The surface covered by this nanobody is rich in positive charge and aromatic rings. Lysines and arginines ring the site, tyrosines and phenylalanines offer flat faces between them, and an exposed strand leaves backbone groups free to pair. It belongs to a bacterial protein of the YdeI or OmpD-associated bacteriocin-protection family, and the chain shown may be only one domain of it. Every structure and every change in binding described here was computed by a structure prediction model judging each variant's interface; nothing was measured.

Target sequence: MRHNLDEARLLYVTNRDDWRNWLEQHYRSEREVWLVYYKKHTGKLRISYNDAVEEALCFGWIDSIVKSIDGDSYAQRFSVRNPKTAYSQANKERLKALIQQGKVVEEVLVTLGNLAEEQFEIPSDILEALKANAKAWENFQELSEPYIRVRIAFIAAARKRPAEFEKRLRYFIEMTEKNKRFGFGGIEKVWESPSPSSLVP

Starting nanobody sequence: QVQLQESGGGLVEAGGSLRLSCLGSGLIFYFIEMGWFRQAPGKEREFVASISTIDSDTNYADSVKGRFTISRDNAKNTVYLQMSSLKPEDTAVYYCAGATTDFEEVWGQGTQVTVSS

Predicted starting complex, target first:
């Protein structure tokens, strides 16, 4: 481990239980830590990135930048979350599942309000565009609620950029018409459920 | 929000080479994967190449293997697509894209590559 990369604390864990144990002991007293990730060619075990993010959320922590350590490893920064920053829809979906598992510590849980009961409404212009394409509308009704919420939030996030908003909406409708879940980085696999019934009017 | 900006497109003769650049307005290390896609007129957008931020693994579409190379320069906050042995069927708008852990996709505006015979 290079000592001159930076002066931040480095931590090597191979599974989510070890990472969670560290967080339980340190999340109030430390403000950041860097998880060591060995590259694939080393054959060394490492915690999955998604597992690390989920455990961090349970303690009010977040991921951020990555730094190279050497030819064999990277370090991923985890730090105390800024309470003024809104949760992304993806992290809201993670937190909903983590709350049901009883994994979110009380200190964080009290800051989340009624997240599990939070209403999600599809903006009327997006909903009407979906309905205008009969095949897309048919397939949309079979999508899982978490997937729908994340995809719709992604489109809505571009509302101040009308050309980008239109591109995101058109692509979502096109892929839904083809009955294809899509994404770059694995979203298409993460939240599957049997029925997306409650979000469709 | 992070923005991606492509450059380096243009007109080139068949057999030629071109290097596309993708500059991130923020830290591109927040992406778990970066990639290049292309779209020819009247066709669907198709995957060209990707590079995993954490594992440094690369992937290529069969149609470009051996001719195109994806790379990154962390100091310049830039991802590259080196294209060689270009063919007329490589003519397309080329898009840089990145995916975050929040499953947000960030796309550039695209850069035109035209390969003449």
């Amino acid at each position: 481990m290079r000592h001159n990369l930076d002066e931040a604390r480095l931590l090597y864990v191979t599974n989510r239980d070890d990472w969670r144990n560290w967080l339980e002991q340190h999340y109030r007293s430390e403000r950041e830590v860097w998880l060591v990730y060995y590259k694939k060619h080393t054959g060394k075990l490492r915690i999955s990135y998604n597992d690390a993010v989920e455990e961090a959320l349970c303690f009010g922590w977040i991921d951020s930048i990555v730094k190279s350590i050497d030819g064999d490893s990277y370090a991923q920064r985890f730090s105390v979350r800024n309470p003024k920053t809104a949760y992304s829809q993806a992290n809201k979906e993670r937190l909903k599942a983590l709350i049901q598992q009883g994994k979110v510590v009380e200190e964080v849980l009290v800051t989340l309000g009624n997240l599990a009961e939070e209403q999600f409404e599809i903006p009327s212009d997006i909903l009407e565009a979906l309905k205008a394409n009969a095949k897309a509308w048919e397939n949309f009704q079979e999508l899982s609620e978490p997937y729908i919420r994340v995809r719709i939030a992604f489109i809505a996030a571009a509302r101040k950029r009308p050309a980008e908003f239109e591109k995101r909406l058109r692509y979502f409708i096109e892929m839904t018409e083809k009955n294809k879940r899509f994404g770059f980085g694995g979203i298409e696999k993460v939240w599957e459920s049997p029925s997306p019934s409650s979000l469709v009017p | 929000q992070v923005q991606l900006q492509e450059s380096g497109g243009g007109l080139v003769e068949a057999g030629g080479s071109l290097r596309l650049s993708c500059l991130g307005s923020g830290l591109i290390f927040y992406f778990i994967e970066m990639g290049w896609f292309r779209q020819a007129p009247g066709k669907e957008r198709e995957f060209v190449a990707s590079i995993s931020t954490i594992d440094s693994d690369t992937n290529y579409a069969d149609s470009v293997k051996g001719r195109f190379t994806i790379s990154r320069d962390n100091a310049k906050n830039t991802v590259y697509l080196q294209m060689s042995s270009l063919k007329p069927e490589d003519t397309a708008v080329y898009y840089c894209a990145g995916a975050t852990t929040d499953f947000e996709e960030v796309w550039g505006q695209g850069t035109q590559v035209t390969v003449s015979s």

Residues are numbered sequentially along each chain, not by an antibody scheme. In the starting model, the binder's CDR2 acids D55 and D57 formed salt bridges with the target's R46 and K40. In CDR3, D102 paired with R94 and F103 lay among G185, G186, I187, V190 and W191. E33, F37 and A99 all rested against F184. This was the first parent sequence.

The first design carried the mutation S56G in CDR2. S56 had no lasting contact with the target. The model ranked the design level with its parent, which was kept. G56 made no lasting contact either, and although the binder shifted slightly, the contacts gained and lost elsewhere were few. Removing a small side chain that touched nothing would be expected to matter little.

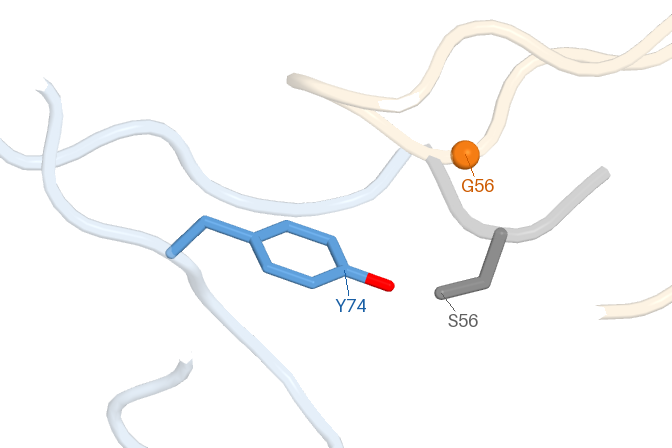
S56G beside the target's Y74, with the old side chain gray, the new one orange and the target's residue blue. Throughout, dashed lines are the polar contacts of just the one model drawn; some don't hold up in repeat predictions, and the text doesn't count them.

The next design joined D55G in CDR2 to E104R in CDR3. D55 had held a salt bridge with R46, while E104 had no lasting contact. This design was predicted to be a weaker binder, and the parent sequence stayed. The model gave no trustworthy placement, so there were no new contacts to read. Losing an acid and adding a base may both suit a basic surface poorly, but the two effects were not separated.

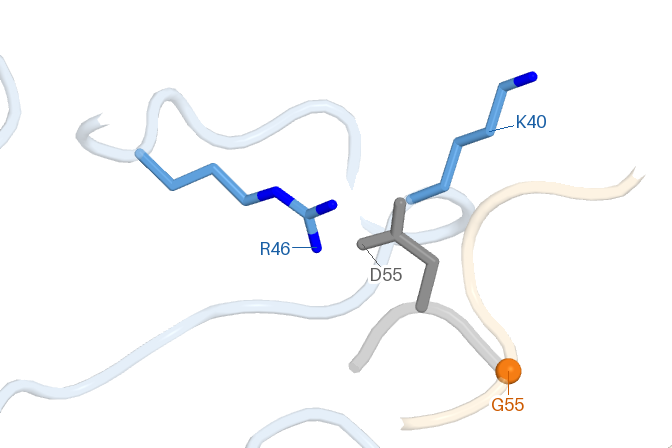
D55G near the target's K40 and R46.

Two CDR3 mutations followed, A99E and T101S. A99 had rested on F184; T101 had touched Y49, and its backbone had hydrogen-bonded to R94. The pair was predicted to strengthen binding and became the new parent sequence. E99 still lay on F184, and S101 kept both older contacts while adding a hydrogen bond to D63. That extra bond may have helped, though the share owed to each mutation is unknown.

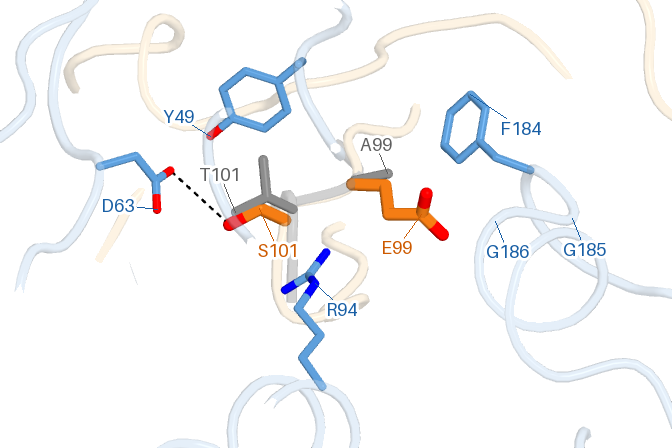
A99E and T101S with the target's Y49, D63, R94, F184, G185 and G186.

Four mutations came next: F29V in CDR1, I54L in CDR2, and E99L and F103M in CDR3. F29 had lain on V66. I54 had touched Y37, Y49 and Y74, with a backbone hydrogen bond to Y74. E99 had rested on F184, and F103 had sat among A90, G186, I187 and W191. The design ranked far lower and was dropped. Without a reliable pose, the loss could not be assigned to any one of the four.

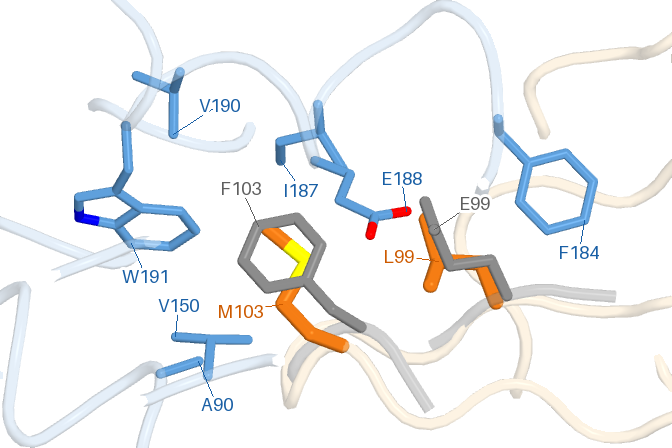
E99L and F103M with the target's A90, V150, F184, I187, E188, V190 and W191.

F103M was then made alone in the same parent sequence, where F103 filled the pocket just described. The model predicted a large loss, so F103 was retained. Again no dependable pose emerged, but this single mutation was enough to do severe damage. Methionine is hydrophobic too, so the likely difference is the aromatic ring, which offers a broad, flat face to W191 and its neighbors.

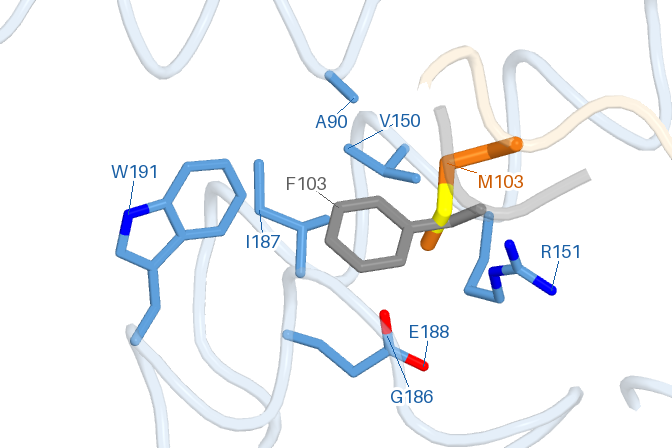
F103M with the target's A90, V150, R151, G186, I187, E188 and W191.

E33Q changed a CDR1 residue that rested against F184. This design was more likely to bind, by the model, and it became the parent sequence. Q33 lay on the same phenylalanine, so the listed contacts do not explain the gain. One possibility is that a neutral amide sits beside an aromatic ring at less cost than a full negative charge.

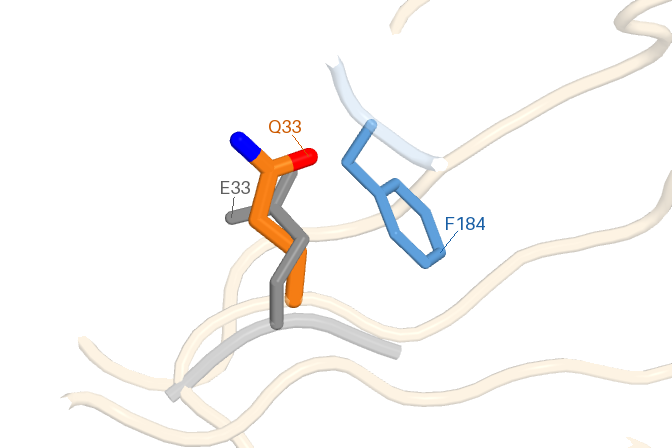
E33Q against the target's F184.

The following design combined Y30N, M34F and G35V in CDR1 with E104Y in CDR3. Y30 had lain on S64, M34 and G35 had only grazed F184, and E104 had rested on F154. Binding was predicted to weaken greatly, and the parent sequence was kept. N30 made only slight contacts, F34 made none that lasted, V35 reached F184, and Y104 stayed on F154. Framework contacts from F37 to G183 and from E44 to K178 disappeared. Added bulk at 34 and 35 may have disturbed the fold nearby, but no single mutation can be blamed.

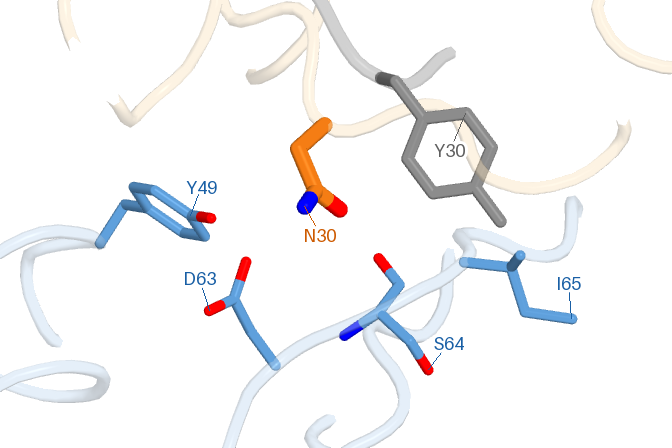
Y30N with the target's Y49, D63, S64 and I65.

Another set of four comprised Y30I in CDR1, S56G in CDR2, and D102N and E105P in CDR3. Y30 touched S64, and S56 touched nothing for long. D102 held a hydrogen bond to S88 and a salt bridge to R94, while E105 made scattered, light contacts around F154 and F182. The design ranked higher and became the parent sequence. N102 hydrogen-bonded to both S88 and R94, and P105 settled on F154 and F182, whereas I30 only brushed I65. The firmer contact from proline's nonpolar ring may have contributed, but the gain belongs to the set.

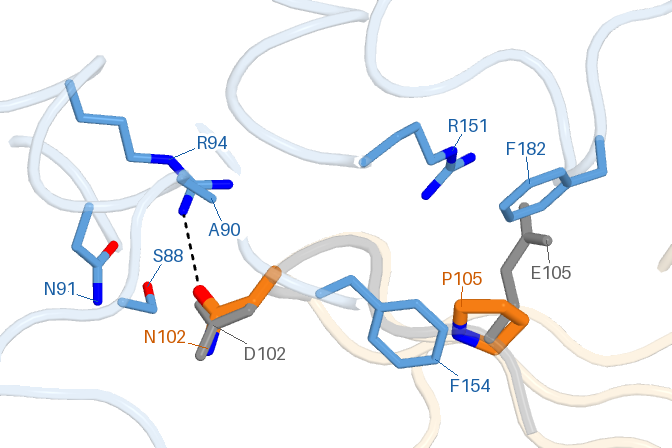
D102N and E105P with the target's S88, A90, N91, R94, R151, F154 and F182.

E99M replaced the CDR3 acid that now formed a salt bridge with R151 while lying on F184. By the model, this design was much less likely to bind, and E99 stayed. M99 still touched F184, and G183 as well, but the salt bridge was gone, as was the contact between F103 and G186. Losing the negative charge beside an arginine is the likeliest cause.

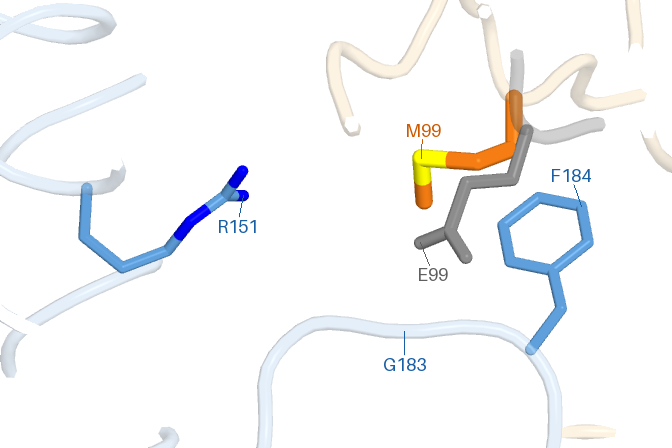
E99M with the target's R151, G183 and F184.

Three CDR1 mutations were then combined: L27P, F29S and M34A. L27 had no lasting contact, F29 paired backbone to backbone with V66 and lay on it, and M34 grazed F184. No real change in binding was predicted, and the parent sequence remained. S29 kept both contacts with V66, and A34 still grazed F184. The preserved backbone pairing may explain why losing a large ring at 29 cost so little.

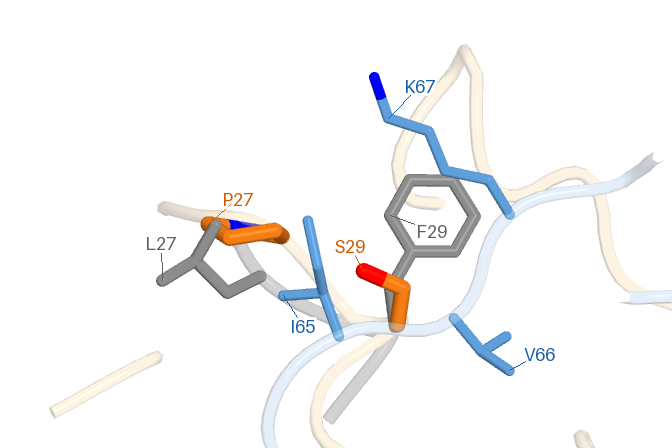
L27P and F29S with the target's I65, V66 and K67.

L27P and F29S returned in the same parent sequence, this time with T53V in CDR2. T53 had made only slight contact with Y74. This design was expected to be a stronger binder and became the parent sequence. V53 now lay against Y37, Y49, V66 and Y74, and its backbone hydrogen-bonded to R46. S29 kept its pairing with V66 and moved onto I65. Since L27P and F29S had brought no gain alongside M34A, T53V is the probable source, its nonpolar side chain suiting a cluster of tyrosines.

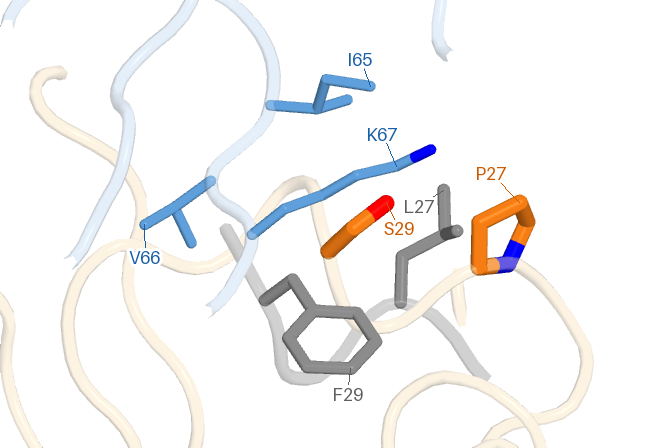
L27P and F29S with the target's I65, V66 and K67, in the design that also carries T53V.

D57V altered a CDR2 acid that contacted K39 and Y74, with a salt bridge to the first and a hydrogen bond to the second. The model predicted a severe loss, and D57 was kept. V57 touched K40 instead, V53 came away from Y37 and Y49, and G56 lost its backbone pairing with K40. Valine can form neither a salt bridge nor a side-chain hydrogen bond, which probably accounts for much of the harm.

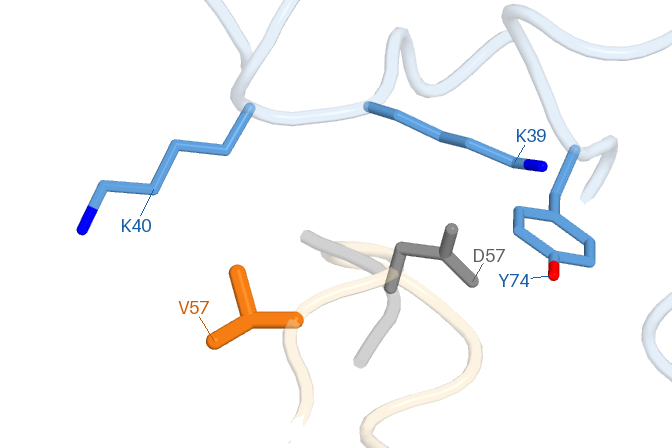
D57V with the target's K39, K40 and Y74.

G56E put a long acid beside D57, at a CDR2 glycine whose backbone paired with K40. The design ranked far below the parent sequence, which was retained. E56 did engage the target, taking over the salt bridge to K39 and the hydrogen bond to Y74, while D57 turned to K40. The backbone pairing was lost, however, and V53 left Y37 and Y49. The larger side chain probably displaced the loop, costing more than its charge returned.

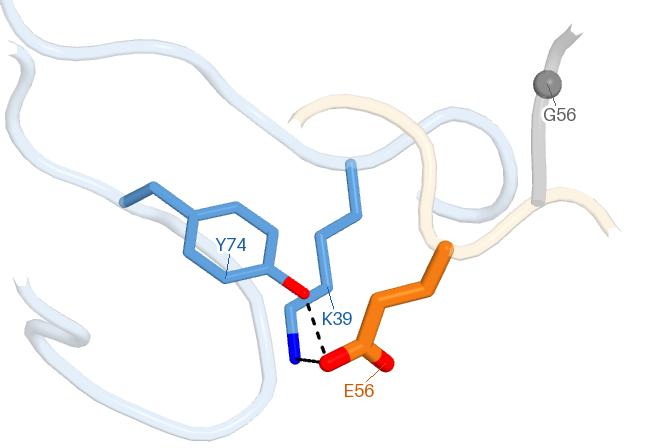
G56E with the target's K39 and Y74, the old binder laid onto the new pose.

I32P changed a CDR1 residue that rested on Y49. A further gain was predicted, and the design became the parent sequence. P32 lay on the same tyrosine, and N102 gained a hydrogen bond to N91. Proline's restricted backbone may have steadied the loop, though the contacts alone do not prove it.

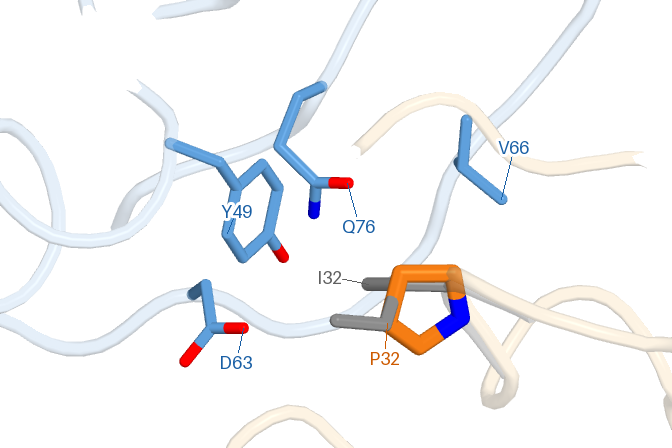
I32P with the target's Y49, D63, V66 and Q76.

S29I altered the CDR1 serine that touched I65 and paired through its backbone with V66. The model expected much weaker binding, so S29 remained. I29 had no lasting contact, and V53 lost Y37, Y49 and its bond to R46. New contacts, including salt bridges from D57 to K40 and E99 to R151, did not compensate. Size alone is a poor explanation, since phenylalanine had been accepted here; the lost backbone pairing is a likelier one.

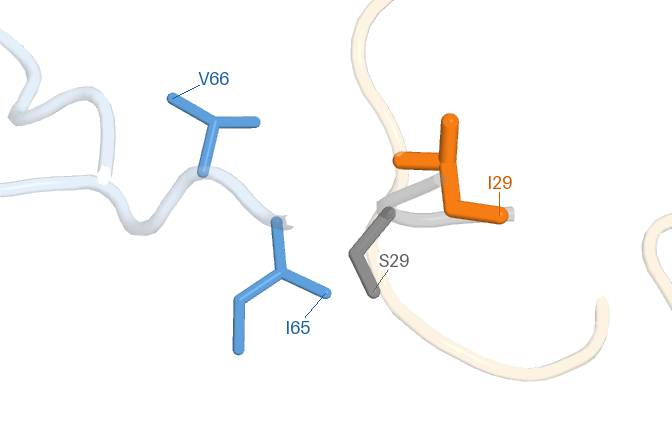
S29I with the target's I65 and V66.

The overall best was therefore the design that introduced I32P, predicted to bind far more strongly than the starting nanobody. Its sequence differs from the start by L27P, F29S, Y30I, I32P, E33Q, T53V, S56G, A99E, T101S, D102N and E105P.

Final nanobody sequence: QVQLQESGGGLVEAGGSLRLSCLGSGPISIFPQMGWFRQAPGKEREFVASISVIDGDTNYADSVKGRFTISRDNAKNTVYLQMSSLKPEDTAVYYCAGETSNFEPVWGQGTQVTVSS

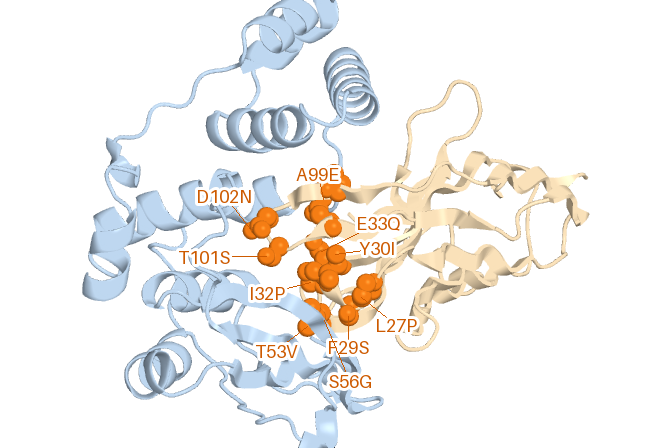
The whole final complex, with the target pale blue, the binder pale orange and the side chains that differ from the start shown as orange spheres.

Taken together, the predictions favor a binder that meets this target with an aromatic anchor, well-placed acids and a close-fitting CDR2. The clearest anchor is F103, set among A90, G186, I187 and W191; even methionine was a poor substitute. Near F184 and R151, position 99 favors glutamate. Methionine there was costly despite keeping the phenylalanine contact, although the salt bridge to R151 did not appear in every model.

In CDR2, position 57 wants an acid to meet K39, K40 and Y74, while position 56 wants to stay small: serine and glycine ranked alike, but glutamate disrupted its surroundings. Position 53 appears to favor valine among Y37, Y49, V66 and Y74. Keeping an acid at 55 also seems prudent, though its removal was tried only together with E104R.

In CDR1, glutamine was favored over glutamate at 33, and proline over isoleucine at 32. Position 29 accepted phenylalanine or serine while its backbone paired with V66, but not isoleucine. Serine at 101, asparagine at 102 and proline at 105 make sensible polar or nonpolar contacts, yet each arrived with other mutations, so their separate value is unproven. The same doubt covers bulk at 34 and 35 and the replacement of E104, which appeared only in losing combinations. What the predictions most clearly advise against is giving up F103's ring, neutralizing the acids at 57 or 99, or crowding the loop at 56. An added contact is no guarantee of a gain if it pulls neighboring residues out of place.